The target is ribonuclease P protein component 4 from a Candidatus Woesearchaeota archaeon, a subunit of the enzyme that trims precursor tRNAs. Its binding site combines strands bearing hydrophobic side chains and arginines with a neighboring loop and helices.

Target sequence: MARYYRKPAKQQKLARERITELFSQATLRAQKQPELAKRYVILARKIGMKYKVRIPPELRRRFCRHCNAYWTSANSRIRLRKGMLVMYCLECRHFRRFRYK

Starting minibinder, 92 residues: DREELIEFLEYILENYPIVVEFMYPNGYEIGMSFLRKLRSGTASREDIALALDVFEDIYEAAKAGRIDDDDPAQAKEDFREIAELTRRELGQ

The predicted pose of the binder on its target:
């Protein structure tokens, strides 16, 4: 069983704060600067991997895991079927499934 | 008519909460905040313009077939109507 490296709690707290800030910037840029929003997603994911912190679930639902596009109405398609949300990325043709409520 | 806008906005948020939330970043909270401000008579022009952005973006996605709801034609018409009502309010 592999053990994961654990960062000190102070570093992880700062990483979570940075991740939240980057997603706030991605939201601000999403409509007019989608490539900049994508850069913020990429950086937030790198920080999460480095410091072993998960991106919060509500933020994980905002971007494509395959190409890092921050989803808007212009670059995504949704399908809603009885408690299941499918987000389809128009940038890379991959999708993610979520339960919703 | 502001009352008509309030009633239809209530309908939109009740029937399309997932569409609003996922097709526009923070869209559901923007919609709820707008509803609260309309009800209290405190919605600014900036508030109305932001809500209009949300509804117009969703309507464009619906026209392009990017919203596969149980009834996509009804969703398209509903977002057309809320965008129109919101646009009228902005033009006051």

On the target, Ile78, Leu80, Leu85 and Met87 form a nonpolar patch, accompanied by Arg61, Arg62, Arg79 and Arg81. The site continues through the loop from Tyr70 to Ala74 and a helix carrying Thr27 and Gln31. All structures here are computed models, and all binding outcomes are predictions rather than measurements. Each step alters the reference, meaning the best design so far.

Problem: What does Asp69Val do in a loop of the starting binder?

Solution: Predicted affinity increases greatly, and this variant becomes the reference. Aspartate only grazes target Leu80 and Arg81, whereas valine rests against Leu80. A nonpolar neighbor probably suits that leucine better than a charge. Elsewhere, binder Asp57 gains a hydrogen bond to target Gln31.

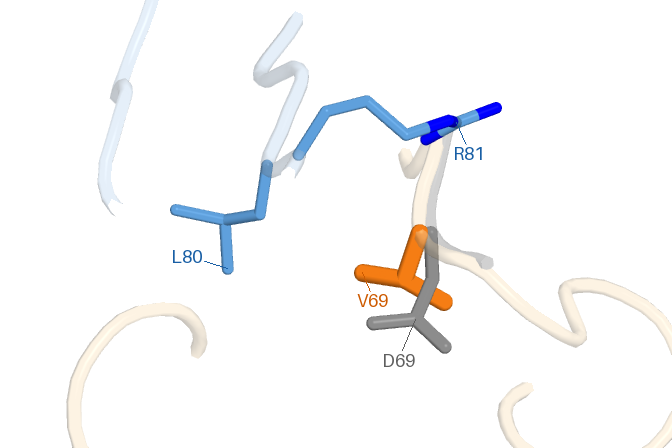
Asp69Val, with the old side chain in gray, the new one in orange, and target Leu80 and Arg81 in blue. Here and below, any dashes link polar atoms that lie close in one sampled model; the description keeps to bonds found in a majority of the models.

Problem: How does Val19Ile, in the binder's second helix, fare?

Solution: Predicted affinity is about the same, so valine stays. Valine lightly touches target Ile78 and Leu80. The larger isoleucine settles against Ile78, but binder Val69 loses its packing with Leu80, so one contact may simply offset the other.

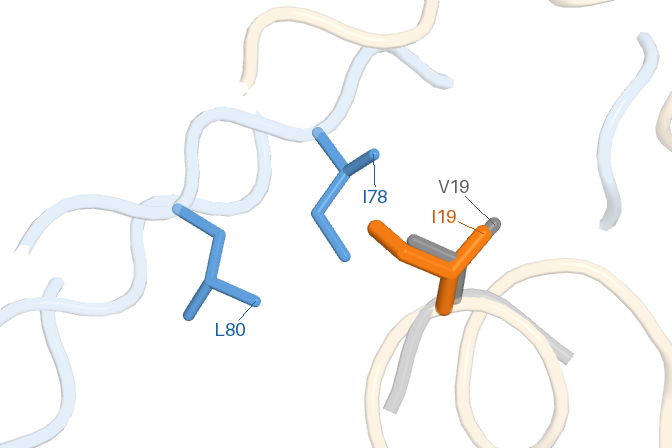
Val19Ile beside target Ile78 and Leu80.

Problem: What follows from Tyr24Thr, in the loop after the binder's second helix?

Solution: The variant is expected to bind about as well and is not kept. Tyrosine lies against target Gln31, while threonine just brushes target Arg62. The ring's contact therefore appears dispensable.

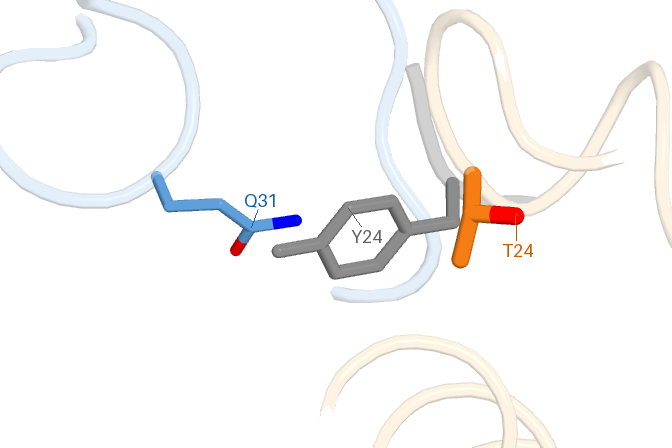
Tyr24Thr with target Gln31.

Problem: What is the effect of Asp57Glu in the binder's fourth helix?

Solution: There is no clear predicted change, and the reference stands. The longer acid gives up the hydrogen bond to target Gln31 and only skims Gln31 and Ser73, suggesting that this bond contributes little.

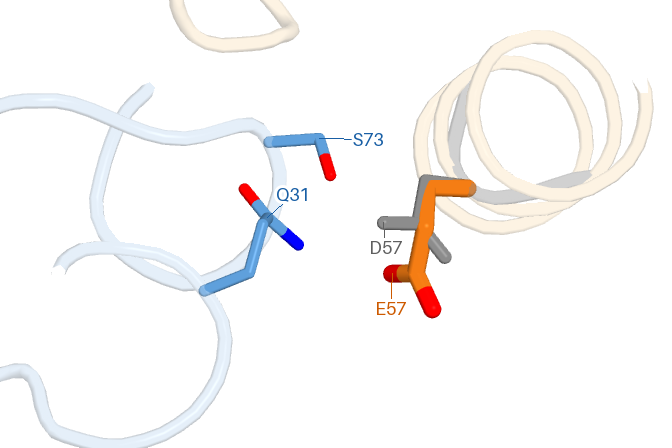
Asp57Glu near target Gln31 and Ser73.

Problem: Back in the binder's second helix, what does Val19Trp do?

Solution: It brings a large predicted loss and is discarded. Valine sits just within reach of target Ile78 and Leu80, but with tryptophan the complex cannot be modeled reliably. A plausible reading is that there is room for isoleucine but not for a double ring.

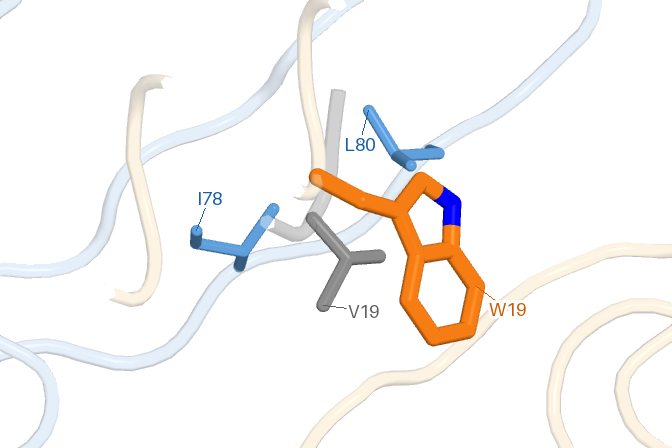
Val19Trp with target Ile78 and Leu80.

Problem: And Val19Ser, at the same binder position?

Solution: This variant is expected to be a much weaker binder, so valine remains. No dependable binding arrangement emerges. Small, polar serine is probably a poor partner for target Ile78 and Leu80, and together the variants point to a medium-sized hydrophobic residue here.

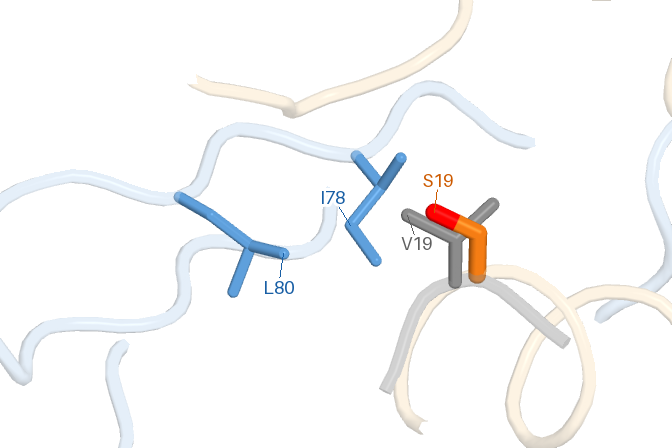
Val19Ser laid onto the reference pose, beside target Ile78 and Leu80.

Problem: How does the binder respond to Phe22Tyr in its second helix?

Solution: Predicted affinity hardly moves, and the substitution is not adopted. Both rings lie against target Arg61, Leu85 and Met87. Tyrosine adds packing with target Arg62 and a hydrogen bond to it from the binder backbone, without evident benefit.

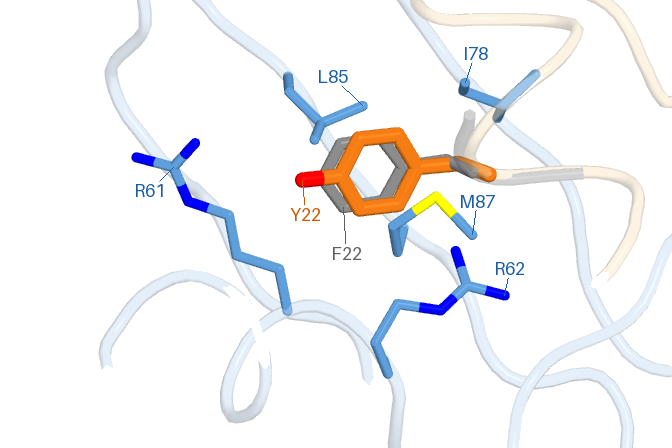
Phe22Tyr among target Arg61, Arg62, Ile78, Leu85 and Met87.

Problem: What happens with Arg66Leu, in the loop after the binder's fourth helix?

Solution: Predicted affinity decreases sharply, and arginine is retained. It hydrogen bonds to the backbone of target Ser73, leans on Arg77 and pairs backbone to backbone with Ile78. The leucine variant has no trustworthy placement. Leucine lacks arginine's reach and side-chain hydrogen bond donors, which may be what anchors this loop.

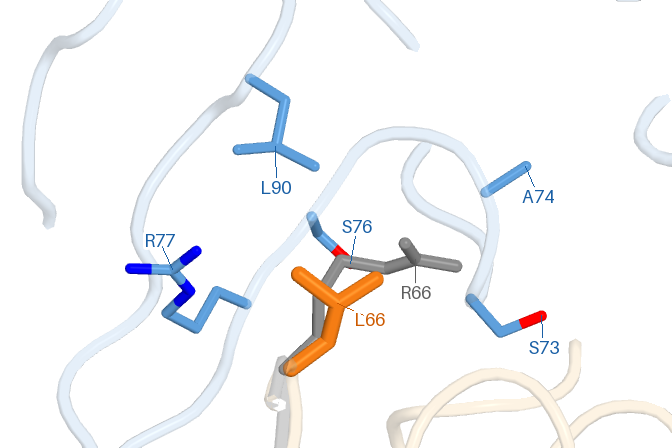
Arg66Leu with target Ser73, Ala74, Ser76, Arg77 and Leu90.

Problem: What does Phe22Met do in the binder's second helix?

Solution: It gives a predicted gain and joins Val69 in the reference. Methionine keeps the contacts with target Arg61, Leu85 and Met87 and also reaches Ile78, while its backbone hydrogen bonds to Arg62. Tyrosine makes that bond too without a gain, so the likelier explanation is that a flexible chain fits the nonpolar patch better than a rigid ring.

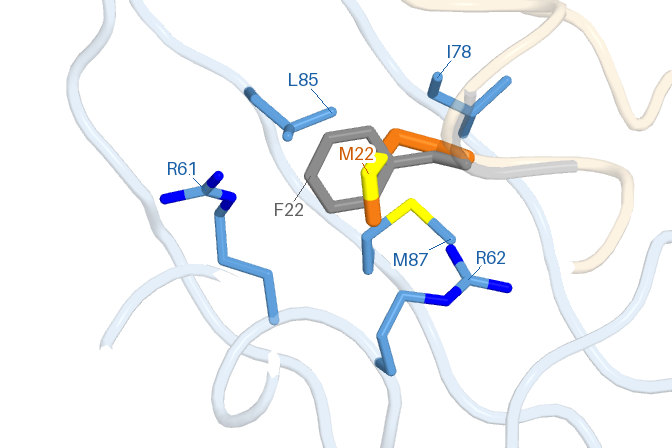
Phe22Met among target Arg61, Arg62, Ile78, Leu85 and Met87.

Problem: One residue along the binder helix, how does Met23Ile fare?

Solution: The predicted loss is large, and methionine stays. Both residues contact target Ser73 and Ile78 and share a backbone hydrogen bond with Ser73, although binder Asp57 loses its own backbone bond to that serine. These contacts do not explain so large an effect. Isoleucine's branch near the backbone may fit poorly.

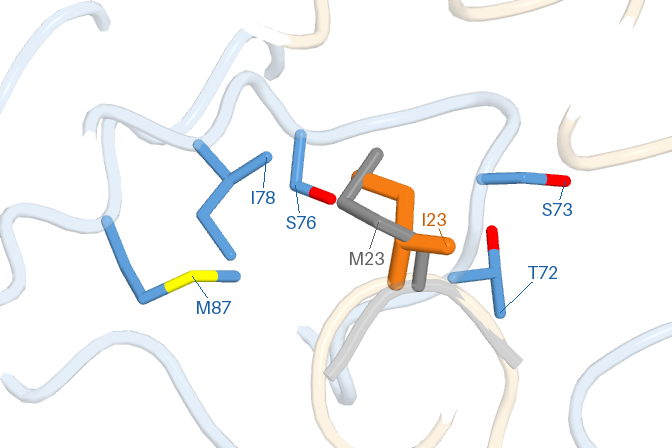
Met23Ile with target Thr72, Ser73, Ser76, Ile78 and Met87.

Problem: What comes of Met22Asp in the same binder helix?

Solution: Predicted affinity decreases steeply, leaving the reference unchanged. Methionine covers target Arg61, Ile78, Leu85 and Met87, whereas the aspartate variant yields no reliable complex. Despite the nearby arginines, burying a short, charged side chain on this patch is probably costly.

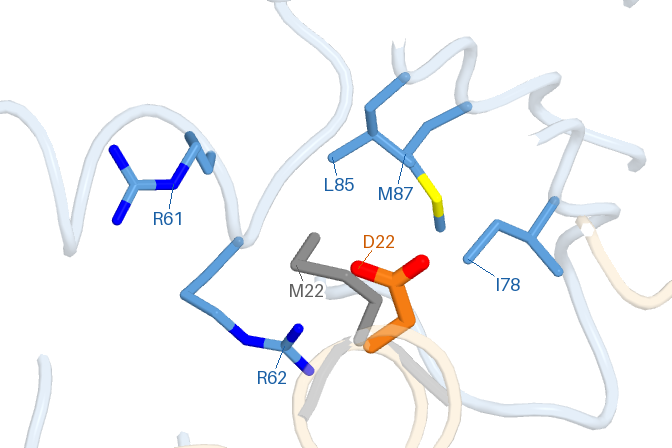
Met22Asp laid onto the reference pose, with target Arg61, Arg62, Ile78, Leu85 and Met87.

Problem: What is the effect of Asn26Gly, in the loop after the binder's second helix?

Solution: The variant is expected to be a stronger binder and becomes the reference. Either residue only grazes target Thr27, but contacts shift elsewhere. Binder Pro25 now meets target Arg62 and binder Ala61 meets target Ser73, while binder Asp57 loses its bond to target Gln31. Glycine's backbone freedom may let the loop settle more closely.

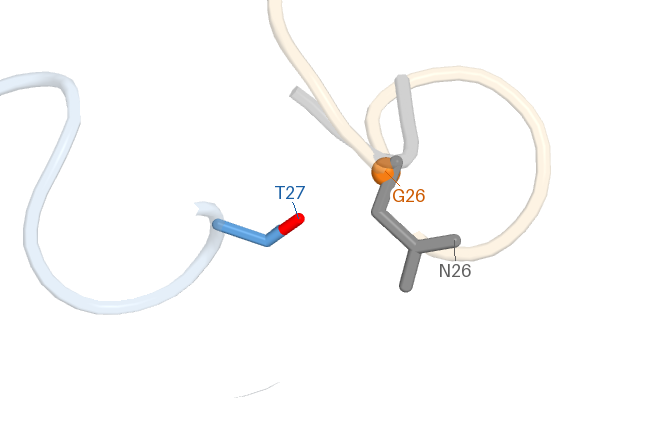
Asn26Gly near target Thr27.

Problem: How does Asp70Ile fare in the binder loop carrying Val69?

Solution: Predicted affinity is essentially unchanged, and aspartate stays. Its salt bridge with target Arg81 gives way to glancing contact with Leu80 and Arg81. That charge pair seems to add little, as is common for salt bridges exposed to water.

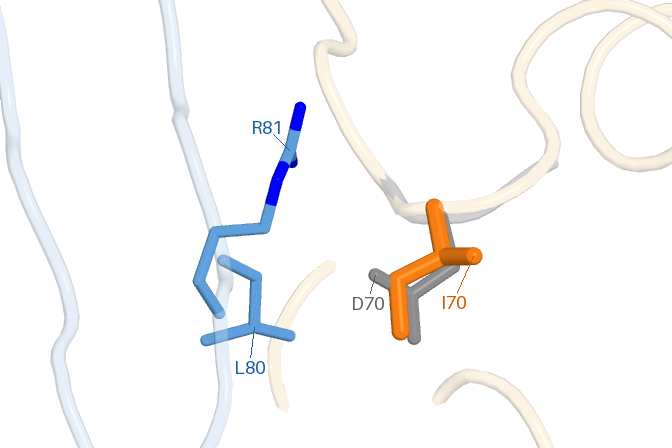
Asp70Ile beside target Leu80 and Arg81.

Problem: And Asp70Glu, at the same binder position?

Solution: This step also brings no clear predicted change and is not kept. Glutamate lies against target Arg81 without the salt bridge, and binder Asp57 loses its backbone bond to target Ser73. Neither interaction looks decisive.

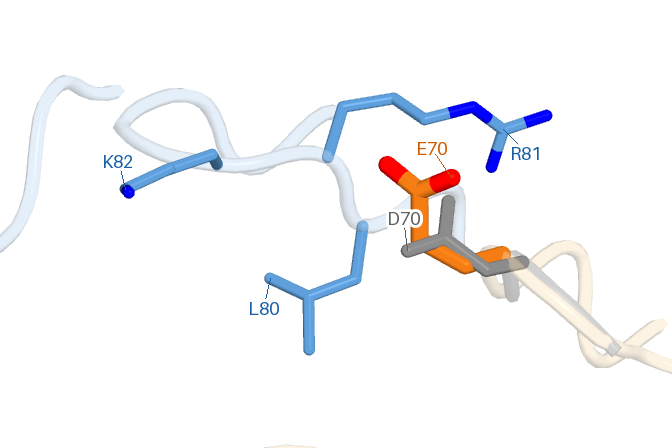
Asp70Glu beside target Leu80, Arg81 and Lys82.

Problem: What does Tyr24Leu do in the loop after the binder's second helix?

Solution: Predicted affinity decreases, so tyrosine remains. Leucine still rests on target Gln31, and binder Asp57 regains its bond to that residue, but binder Asp57 and Ala61 lose their contacts with target Ser73. Since threonine is tolerated in an earlier reference, a shift in the binder's seating is a likelier cause than the missing ring.

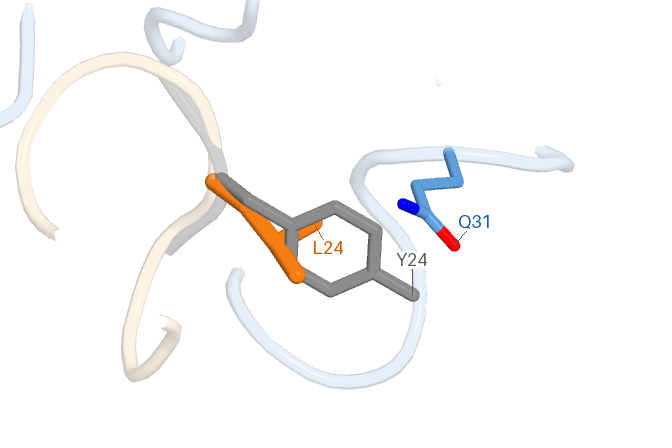
Tyr24Leu with target Gln31.

Problem: What follows from Ala61Phe in the binder's fourth helix?

Solution: A much weaker binder is expected, and alanine is kept. Alanine sits against target Ser73, and phenylalanine extends to Ala74 as well. Binder Met22 gains contact with target Arg62, and binder Asp57 bonds to Ser73 through its side chain instead of its backbone. Despite the added contacts, the ring may crowd the target loop.

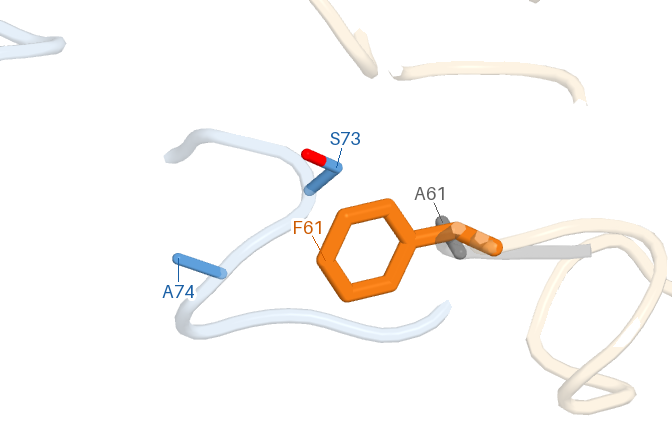
Ala61Phe beside target Ser73 and Ala74.

Problem: How does Ala73Glu, in the binder's fifth helix, fare?

Solution: Predicted affinity stays level, and the reference stands. Neither residue makes lasting contact with the target, which probably explains the tolerance. The backbone bond from binder Asp57 to target Ser73 disappears at no apparent cost.

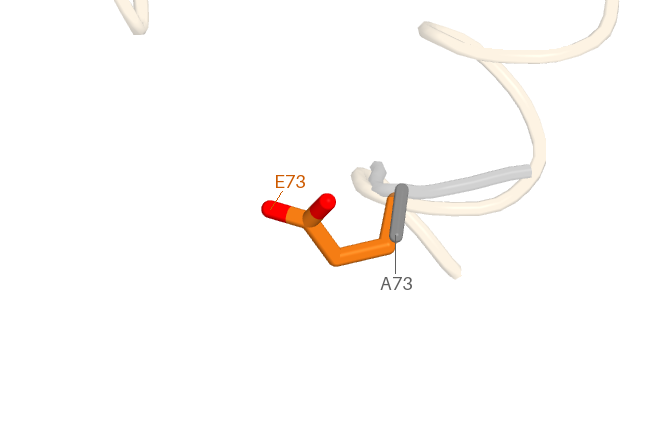
Ala73Glu, with no target residue close enough to be drawn.

Problem: What happens with Pro25Gln, in the loop after the binder's second helix?

Solution: There is a large predicted loss, so proline stays. Proline nestles among target Thr27, Arg62, Tyr70 and Thr72. Glutamine hydrogen bonds to Arg62 and the backbone of target Trp71, but keeps packing only with Arg62 and Tyr70. Binder Glu21, Tyr24 and Ala61 also lose contacts with target Arg62, Gln31 and Ser73, respectively. The new bonds apparently cannot replace the ring's compact shape and rigidity.

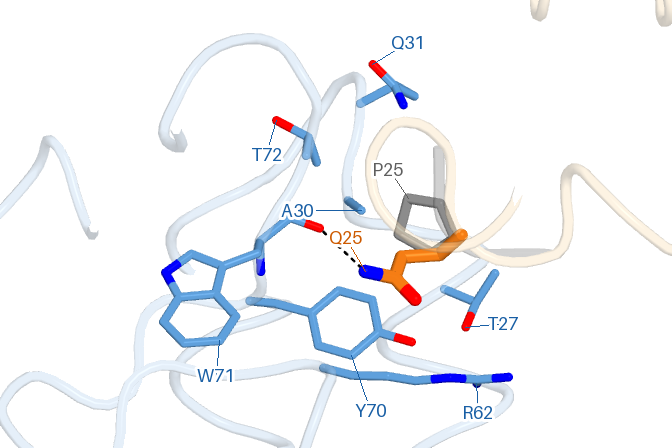
Pro25Gln among target Thr27, Ala30, Gln31, Arg62, Tyr70, Trp71 and Thr72.

Problem: What does Arg36Glu do in the binder's third helix?

Solution: The variant is expected to bind much as before and is not adopted. Neither side chain steadily engages the target, so the charge reversal seems to matter little, even though binder Asp57 loses its backbone bond to target Ser73.

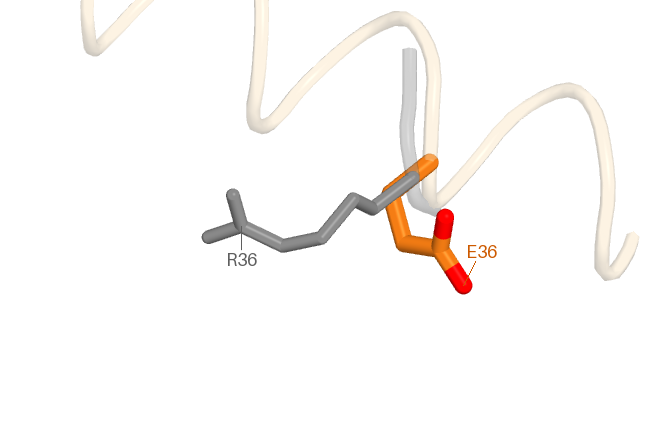
Arg36Glu, with no target residue near enough to be shown.

The best design carries Phe22Met/Asn26Gly/Asp69Val. Its interface is modeled with confidence, and it is expected to be a much stronger binder than the start.

Final sequence: DREELIEFLEYILENYPIVVEMMYPGGYEIGMSFLRKLRSGTASREDIALALDVFEDIYEAAKAGRIDVDDPAQAKEDFREIAELTRRELGQ

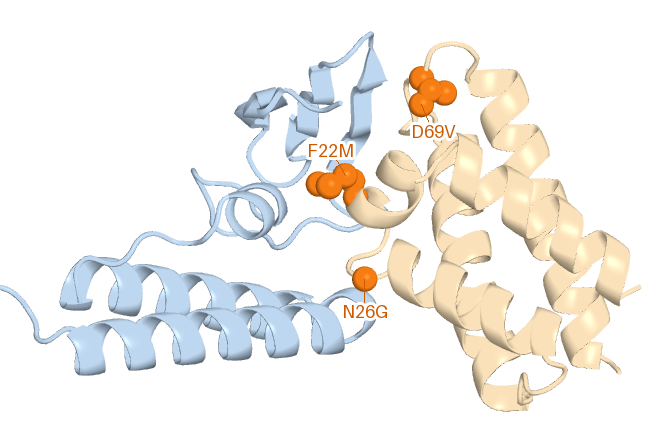
The final complex, with the target in pale blue, the binder in pale orange and the side chains that differ from the start as orange spheres.

The predictions favor a binder that covers the target's nonpolar strand patch with well-fitted hydrophobic side chains: valine or isoleucine at binder position 19, methionine at 22 and 23, and valine at 69. Near the target's loop and helices, they favor proline at binder position 25, glycine at 26 and a small residue such as alanine at 61. Binder Arg66 and Asp68 pair with the backbone of the target strand, and Asp68 forms salt bridges with target Arg79 and Arg81. Binder Ile18 and Ile67 add packing, though they and Asp68 are not varied here.

The predictions disfavor very bulky or small polar residues at binder position 19, an acid at 22 or 69, isoleucine at 23, leucine at 24 or 66, glutamine at 25 and a large ring at 61. Positions 36, 57, 70 and 73 tolerate the substitutions tried. Overall, the models favor side chains of the right size and shape over extra hydrogen bonds or added bulk.